Side-chain substitutions in a minibinder for an Alicyclobacillus ring nuclease domain protein

The target is a CRISPR system ring nuclease SSO1393-like domain-containing protein from Alicyclobacillus, possibly a single domain of it.

Target sequence: MSAWNGIPKEQWGEHAYPQLVANLTAYPHRSVEMSIYRGAQNVPAYKKDYIEHHLLVPDSHEAVLAAKAIQQVTEEQGGECIFNEKQDRIQGLDPYDSVAFLRKGLPSFLERIHKIVDEEFPNDPNDPTVLINVTSGYKAITPYTSAMAFIYHLPLIYKYEQSPSILVMHPLPFELDTRVVEANYEVFAHLRYGANVGEWKDRAEYQRLLRLGYIDEVDDVCALNGTGSLLLFAFEHDAAVVDMTKEVKEAVINSSELRDRIFKFARDPQLRESKTELKNGHFVFDDGDNPYRLFYEKGIVQRVYAAYANHDEYERQLRRPKAHRYAYERVKVVRTGDGYDVEELWSPSVRS

Starting minibinder, 94 residues: LDFFDYLKKKYNRLKRRSDAFDFFDEFRERREEILEEAEEIIEKMEEAMENGDDGDEEEAEELLEELFKKLVELIVFFFHDIFIISIPKPKKES

Co-folded model of the target and the binder:
């Protein structure tokens, strides 16, 4: 038997995979990941639970195959392990490429964790605890995952190599001051995935944030650094920023259903893209699970100039030409335990 | 020969990246053993290729299979940057 006989070298993974599974099956105690899986299930606080493990990997073929093997072996043993190769394979997580790490790796990794935690932690004090494992992974990533656990008030777990026990560390009871994000939201949002330094270097807001230590420059690229990214994600954990006309703002204040629509609309660009149609010169967002249709102008901050649940009002707005200019007020919609609050920030029309 | 060069490149990449990952002490010793064994196999393969003699094909195939097994161990036990989020949930009734 020859693993390489007549096999194209691009197919080495198909040859390796059965051996990866066989090694994990035969020697599960040699795997850090399998040890974490077993150790977490023995924590007294979760003794009556089962533990679902979600795997995130860098964009390497080896890491993807290892994650798939761990998933398969875990499931064969009756456990649950989630690994979505499309969503959980993070491009740019490369300690040897600083530009890729700054522009793609770190922000994509933090965003993926944010989405996983947000889905599992829907502002209900009875929700299950999400555990952040700091035993494995890049040395360079561990400080950021630890900080995210503190932001979300989630416990950290660590397997000490010479102990049968899992260490559980609870975050300190403090809140990050995210007022700098609120005051400079457009800069933070623009720099989330990096931008060209030349477009930003002469802007006063940018230079202030750079001086405060929230932005890194590498070659001709600027992006939020780890501190800046964590501040943005901490702010966006519970808040969405959107511009509204006075009429829309009044409607939002008076309708919990419209507040929910606005919050989800403002935070989810993929949903916006898939559910927006251009009709008679208007961009109209309509997702069928909520009766409100939103008329808006696209931008880094979305600008909503009409919102109607009533079909006749919607049709009248649709027939009217879009105005040359609308007067917007910047609004923060904040998720609470059982709904949303609305806070006026400032009016963009005052800026110029 | 092409496959050996490919596996050698992959070994070198795995070795380098595994330095970025913290291992328990006992696993670190096993990792060092695997690296030493892989380096020995690579040296033997390079010597066999340099000499180019008839009797070496079967030995080269055996060495290549052993190198591949070392790579598999590195991948599954000693080099992967997997981050884990653990979500406790109420036990399912079965």
């Amino acid at each position: 038997m020859s693993a390489w006989n007549g096999i194209p070298k691009e197919q080495w993974g198909e040859h390796a995979y059965p051996q990866l599974v066989a090694n994990l099956t035969a020697y599960p105690h040699r795997s850090v990941e399998m040890s974490i899986y077993r150790g977490a299930q023995n924590v007294p606080a979760y003794k009556k639970d089962y533990i679902e493990h979600h795997l995130l990997v860098p964009d390497s073929h080896e890491a993807v195959l290892a994650a798939k093997a761990i998933q398969q072996v875990t499931e064969e043993q009756g456990g649950e392990c989630i690994f979505n190769e499309k969503q959980d394979r993070i491009q740019g997580l490369d300690p040897y490429d600083s530009v890729a790490f700054l522009r793609k790796g770190l922000p994509s990794f933090l965003e993926r964790i944010h989405k996983i935690v947000d889905e599992e932690f829907p502002n209900d004090p009875n929700d299950p605890t999400v555990l952040i494992n700091v035993t494995s992974g890049y040395k360079a990533i561990t400080p950021y995952t630890s900080a995210m656990a503190f932001i979300y008030h989630l416990p950290l777990i660590y397997k000490y190599e010479q102990s049968p026990s899992i260490l559980v560390m609870h975050p300190l009871p403090f809140e990050l001051d995210t007022r700098v994000v609120e005051a400079n939201y457009e800069v933070f949002a623009h720099l989330r995935y990096g931008a060209n330094v030349g477009e930003w270097k002469d802007r006063a807001e940018y230079q202030r944030l750079l001086r405060l230590g929230y932005i890194d420059e590498v070659d001709d690229v600027c992006a939020l650094n780890g501190t800046g990214s964590l501040l943005l994600f901490a702010f966006e954990h519970d808040a969405a920023v959107v511009d509204m006309t006075k009429e829309v703002k009044e409607a939002v204040i008076n309708s919990s259903e419209l507040r929910d629509r606005i919050f989800k609309f403002a935070r989810d660009p993929q949903l916006r893209e898939s559910k927006t149609e251009l009709k008679n010169g208007h961009f109209v967002f309509d997702d069928g699970d909520n009766p409100y249709r939103l008329f808006y102008e696209k931008g880094i901050v979305q600008r909503v100039y009409a919102a109607y649940a009533n079909h006749d009002e919607y049709e009248r707005q649709l027939r009217r030409p879009k105005a040359h200019r609308y007067a917007y007020e910047r609004v923060k919609v904040v998720r609470t335990g059982d709904g949303y609050d609305v806070e006026e920030l400032w009016s963009p029309s005052v800026r110029s | 020969l092409d496959f050996f060069d490919y596996l050698k490149k992959k070994y070198n990449r795995l070795k380098r990246r595994s330095d970025a990952f913290d291992f328990f002490d006992e696993f670190r010793e096993r990792r060092e053993e695997i690296l030493e064994e892989a380096e020995e196999i690579i040296e033997k393969m390079e010597e066999a290729m340099e000499n180019g003699d008839d009797g070496d094909e079967e030995e080269a195939e055996e060495l290549l299979e052993e190198l591949f097994k070392k790579l598999v161990e590195l991948i599954v036990f000693f080099f992967h940057d997997i981050f884990i989020i653990s979500i406790p949930k109420p036990k399912k009734e079965s």

All structures here are predicted, and each effect comes from comparing computed interfaces, with nothing measured.

Binder residues 83 to 89 form a strand that pairs with target strands on both sides. The binder's first and third helices meet the target around W4, W12 and E62, while the loop after its first helix reaches target K139 and E161. Each variant is made from the baseline, the best design so far, and substitutions always refer to the binder.

1. D2P/E65K changes D2 in the first helix, which grazes target K9, and E65 in the third, which rests against target M1. Computed binding goes up, and this becomes the baseline. P2 has no stable contact, while K65 lies against target W4. Lysine may suit the aromatic face, and proline often suits a helix start, but their contributions cannot be separated.

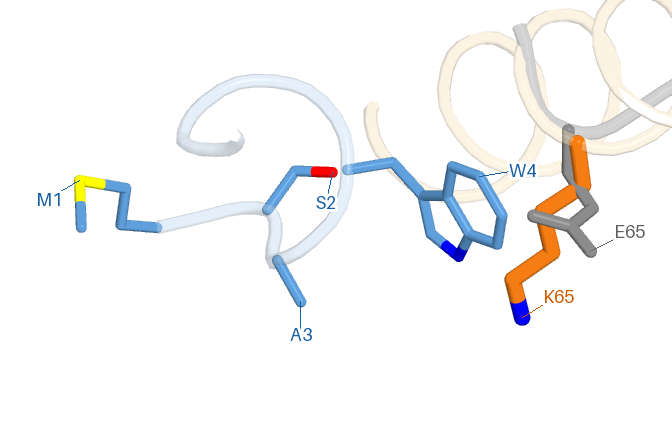
E65K beside target M1 and W4, with the old side chain gray, the new one orange and target residues blue. The close-ups each come from a single predicted structure, whose polar contacts are dashed; the text counts only contacts that most of the models share.

2. F3Y/F68L/K69I/F77Y alters four helical positions. F3 touches target W4 and I7, F68 target W4, H15, A16 and Q19, and F77 target N23, R30 and S31, while K69 skims target Q19. The variant scores below the baseline. Y3 and Y77 hydrogen-bond to target H15 and R30, respectively, but positions 3 and 68 both leave target W4. The new bonds may not repay the lost packing.

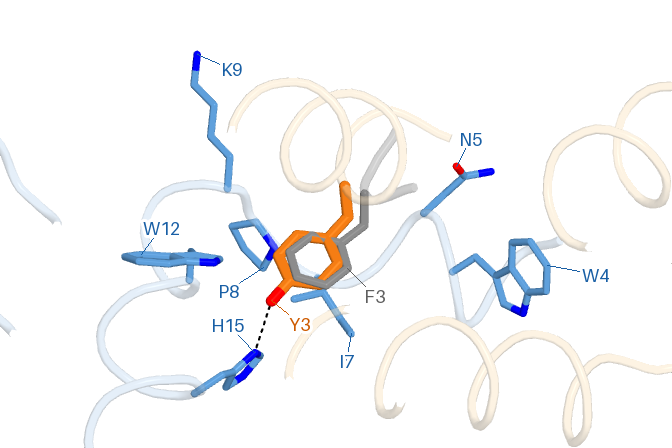
F3Y among target W4, I7, W12 and H15.

3. D25R/E61Q/L64P/P88E replaces a loop aspartate near target E161, two third-helix residues touching target W4, and a strand proline against target Y46, D49 and L131. Predicted binding is greatly reduced. R25 removes a like-charge pairing and E88 makes a backbone bond with target T129, but proline probably distorts the third helix, where binder V76 and F77 lose contacts.

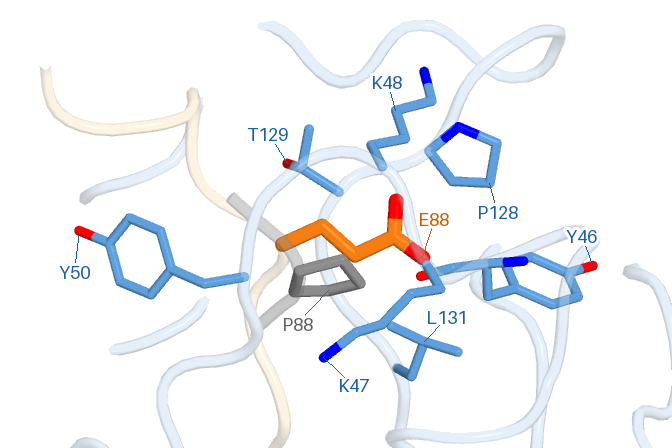
P88E near target Y46, T129 and L131.

4. F21L/I75Q/V76K/F77D changes a loop residue touching target Y138 and three third-helix residues covering a patch that includes target W12, L20, L24 and R30. The set is predicted to be strongly deleterious. The binder can no longer be placed reliably, so its new contacts are unknown. Putting polar and charged groups against the target's leucines is a plausible cause.

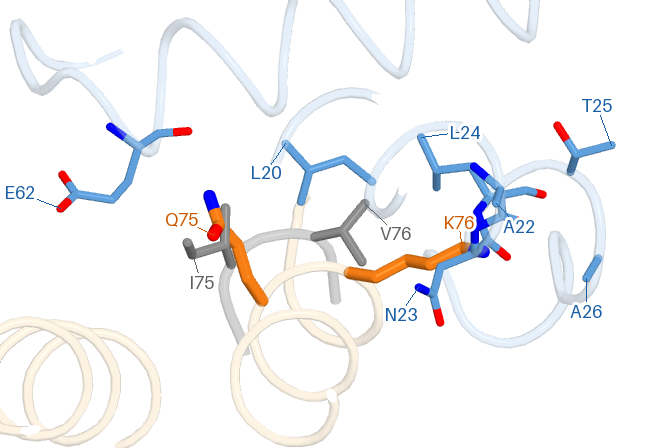
I75Q and V76K laid onto the earlier design's pose, near target L20, L24 and E62.

5. F21Y/E61D/I82V/P88V spans the interface. F21 touches target Y138, E61 target W4, I82 a pocket including target L55 and V57, and P88 target Y46, D49 and L131. Predicted binding is improved, and all four are carried forward. Y21 adds target G137, V82 reaches target I70, and D61 bonds to the backbone of target W4. V88 supplies the amide hydrogen that proline lacks and pairs with target T129 without giving up its packing, which may secure the strand.

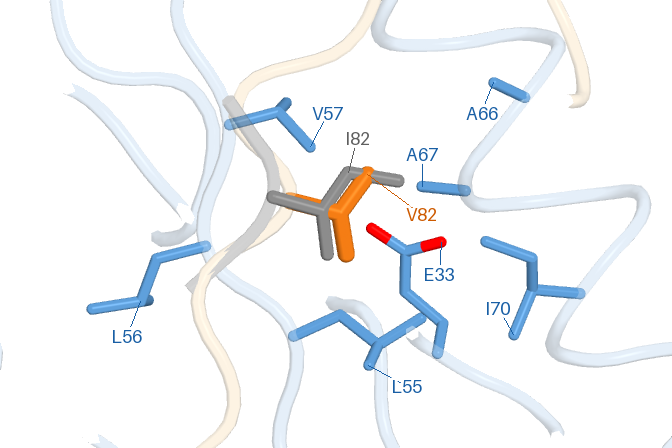
I82V among target E33, L55, V57 and I70.

6. L14I/F77A changes L14, against target E62, and F77, against target N23, R30 and S31. Computed binding goes down sharply. I14 has no lasting contact, and A77 only brushes target R30. Losing the ring probably leaves that surface uncovered, although the beta-branched isoleucine may also fit the first helix less well.

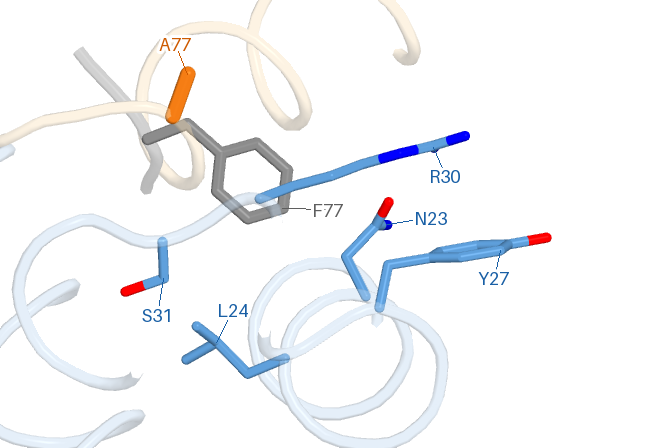
F77A facing target N23, Y27, R30 and S31.

7. F24M/K65Q/F68H/D81K replaces F24, lying on target T135 and K159 to E161, two neighbors of target W4, and D81, which hydrogen-bonds to target Y138. It scores far below the baseline. Q65 keeps target W4 and H68 bonds to target Q19, but M24 makes only glancing contact and K81 loses target Y138. Looser attachment of both loops may account for the drop.

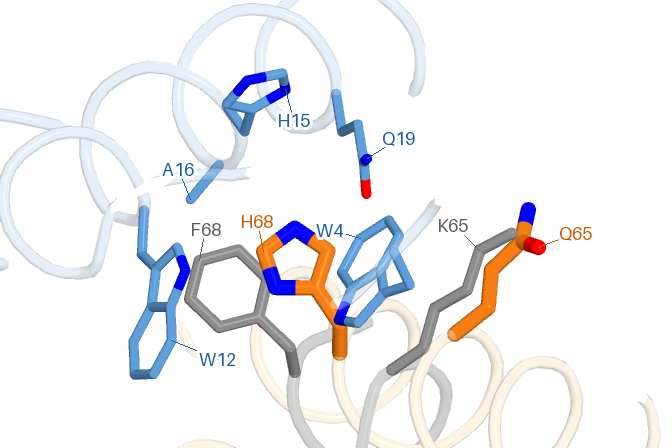
F68H and K65Q near target W4, H15 and Q19.

8. R13H/K65E/F68W/I87K alters R13, salt-bridged to target E62, the same two neighbors of target W4, and I87, against target E120. The combination is predicted to diminish binding. K87 forms salt bridges with target E119 and E120, while H13 keeps only a hydrogen bond to target E62. W68 shifts toward target W12 and binder F3 loses contacts, suggesting that the larger ring crowds this aromatic cluster.

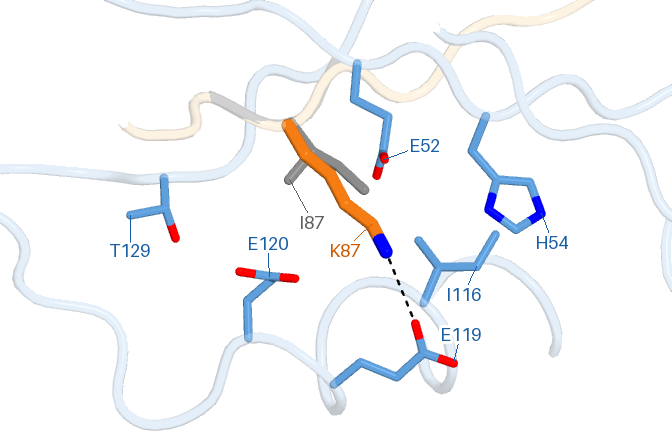
I87K near target E52, E119 and E120.

9. L1Q/F3A/D22Y/F68W changes L1 on target N5, F3 on target W4, N5, I7 and K9, D22 on target K139, and F68 between target W4 and Q19. Predicted binding is much reduced. Q1 and A3 hold no steady contact, and Y22 makes little. W68 reaches target I7 and W12, but apparently cannot make up for the missing F3 ring and binder Y6's lost hold on target W12.

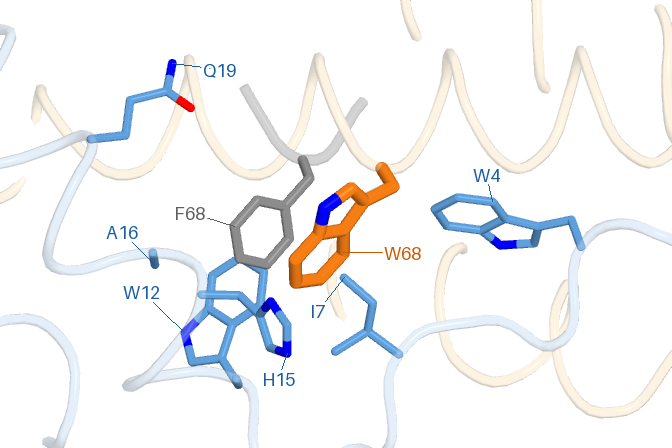
F68W among target W4, I7, W12 and H15.

10. R16Q/F24V/F68E/S86F replaces R16 on target Y96, the rings beside target K159 and W4, and S86, which hydrogen-bonds to target H53. Computed binding goes down. Q16 keeps its contacts, and F86 fills a largely hydrophobic pocket including target I36, Y37, I51 and I157. However, V24 hardly reaches the target and E68 trades packing for hydrogen bonds, losses that could mask a useful change at 86.

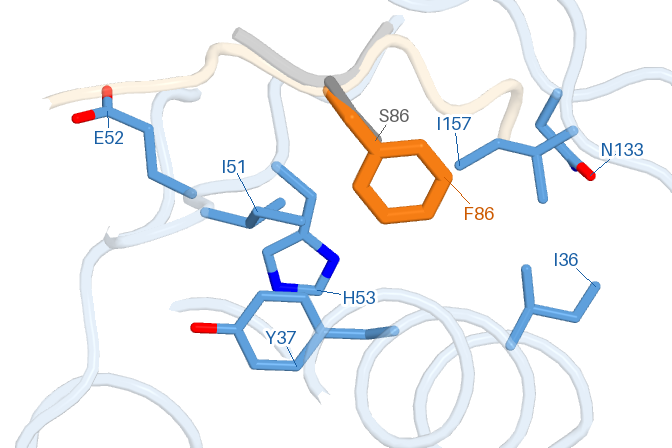
S86F among target I36, Y37, I51 and I157.

11. F24S/F27Q/V76I/I84Q changes the loop rings beside target K159 and V32, V76 on target L20 and L24, and I84 among target E33, I36, H53 and N133. The variant scores below the baseline. S24 bonds to target E161 and Q84 to target H53, but Q27 makes little contact and I76 moves to target N23. The loss of nonpolar packing probably outweighs the polar gains.

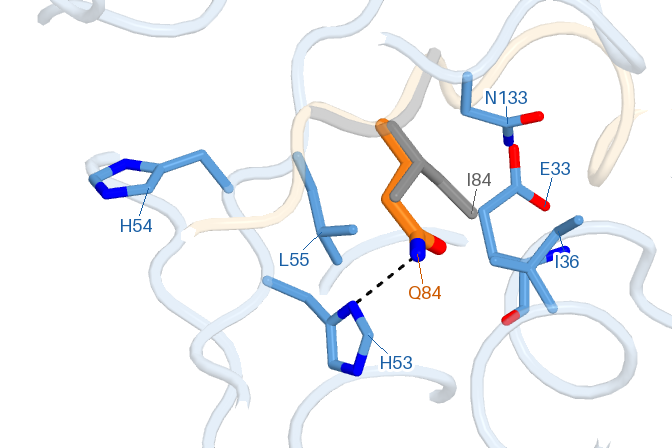
I84Q beside target E33, H53 and N133.

12. F24S/I84Q/K89R/K91R repeats two of those substitutions and replaces two lysines touching target Y50, with K89 also salt-bridged to target E120. It is predicted to be highly deleterious. R89 adds a salt bridge to target E52, but R91 largely disengages and Q84 lacks the backbone bond to target N133. Weaker strand attachment may compound the loss of the F24 ring.

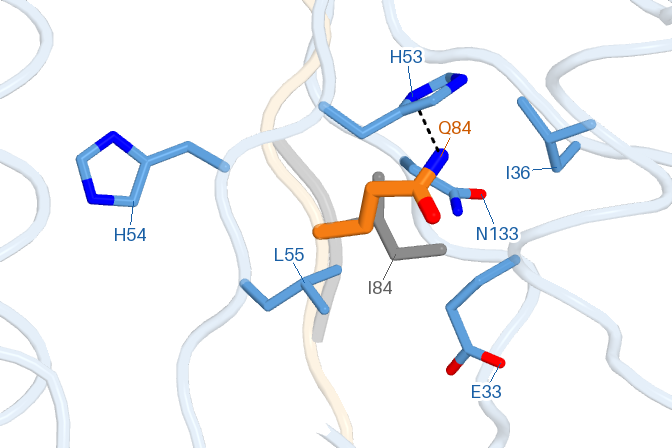
I84Q with target I36, H53, L55 and N133.

13. F3Q/I85M replaces the ring beside target W4 and I7 and a strand isoleucine against target I113, I116 and I132. Computed binding goes down steeply. M85 keeps the same partners, whereas Q3 holds only target N5. The missing ring is the likelier cause, though methionine may also fit less snugly than isoleucine.

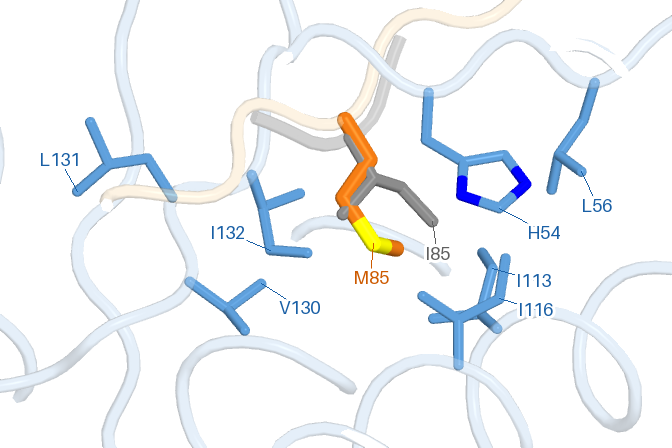
I85M facing target I113, I116 and I132.

14. Y6E/K10M/D61M/K89L alters four residues with polar links: Y6 to target W12, K10 to target E62, D61 to the backbone of target W4, and K89 to target E120. It scores far below the baseline. E6 leaves target W12, and the three hydrophobic replacements still pack but cannot make those side-chain bonds. Packing alone seems a poor substitute here.

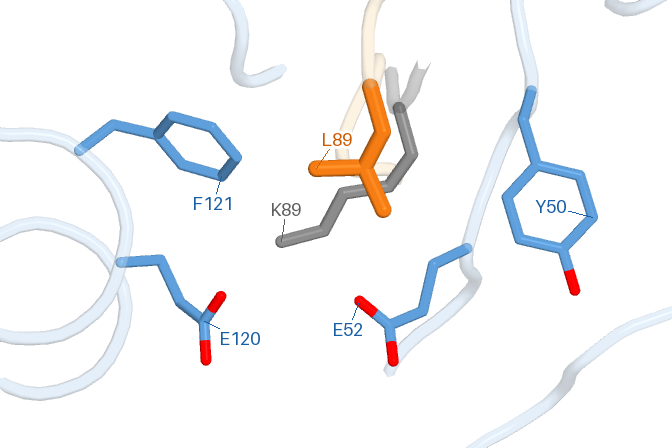
K89L near target Y50, E52, E120 and F121.

15. D22A/D81P/I84Q/S86M changes loop aspartates touching target K139 and Y138, respectively, and two strand residues beside target H53. It is predicted to boost binding and becomes the baseline. A22 makes a backbone bond with target G137, and P81 nestles among target P58, A63, G137 and Y138. Q84 hydrogen-bonds to target H53, N133 and the E33 backbone, while M86 fills the pocket that F86 occupied. Unlike variants 10 to 12, this one retains binder F24, which may let the strand changes pay off, though no substitution is tested alone.

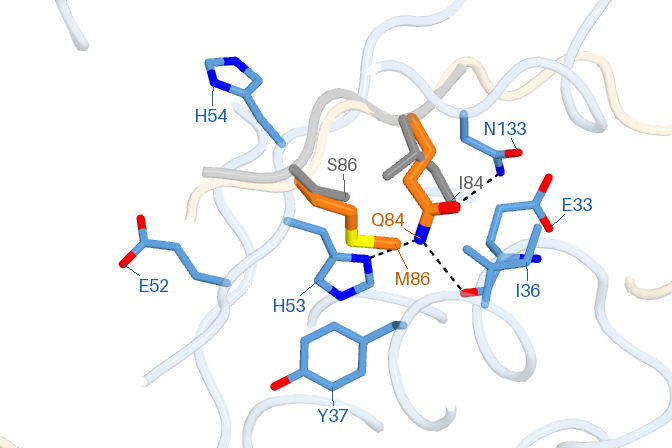
I84Q and S86M among target E33, I36, Y37, H53 and N133.

Variant 15 is the best design overall, with predicted binding far above the start. It carries D2P/F21Y/D22A/E61D/E65K/D81P/I82V/I84Q/S86M/P88V, accumulated from variants 1, 5 and 15.

Final sequence: LPFFDYLKKKYNRLKRRSDAYAFFDEFRERREEILEEAEEIIEKMEEAMENGDDGDEEEADELLKELFKKLVELIVFFFHPVFQIMIVKPKKES

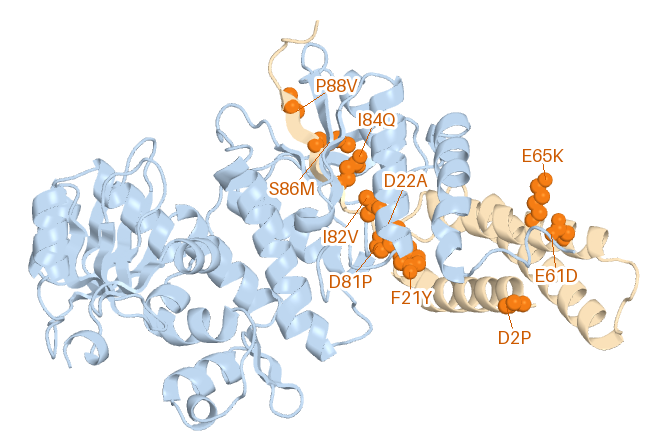
The final complex, with the target pale blue, the binder pale orange and side chains that differ from the start as orange spheres.

Because substitutions come in groups, the preference at each position is an inference. The predictions favor a binder strand paired along both edges, with hydrophobic F83, I85 and I87 and a valine at 88. They also favor methionine at 86, in the pocket by target I36 and Y37, together with glutamine at 84, alanine at 22 and proline at 81. Glutamine at 84 accompanies a predicted gain only in that combination.

Elsewhere, the predictions favor phenylalanines at binder positions 3 and 68 around target W4, at 24 by target K159, and at 77 by target R30, with aliphatic residues at 75 and 76 over target L20. Polar links from binder Y6, K10, R13, D61 and K89 complete the interface. They disfavor shrinking those rings, replacing F68, putting proline within the third helix, and giving up established hydrophobic packing for a new hydrogen bond or salt bridge.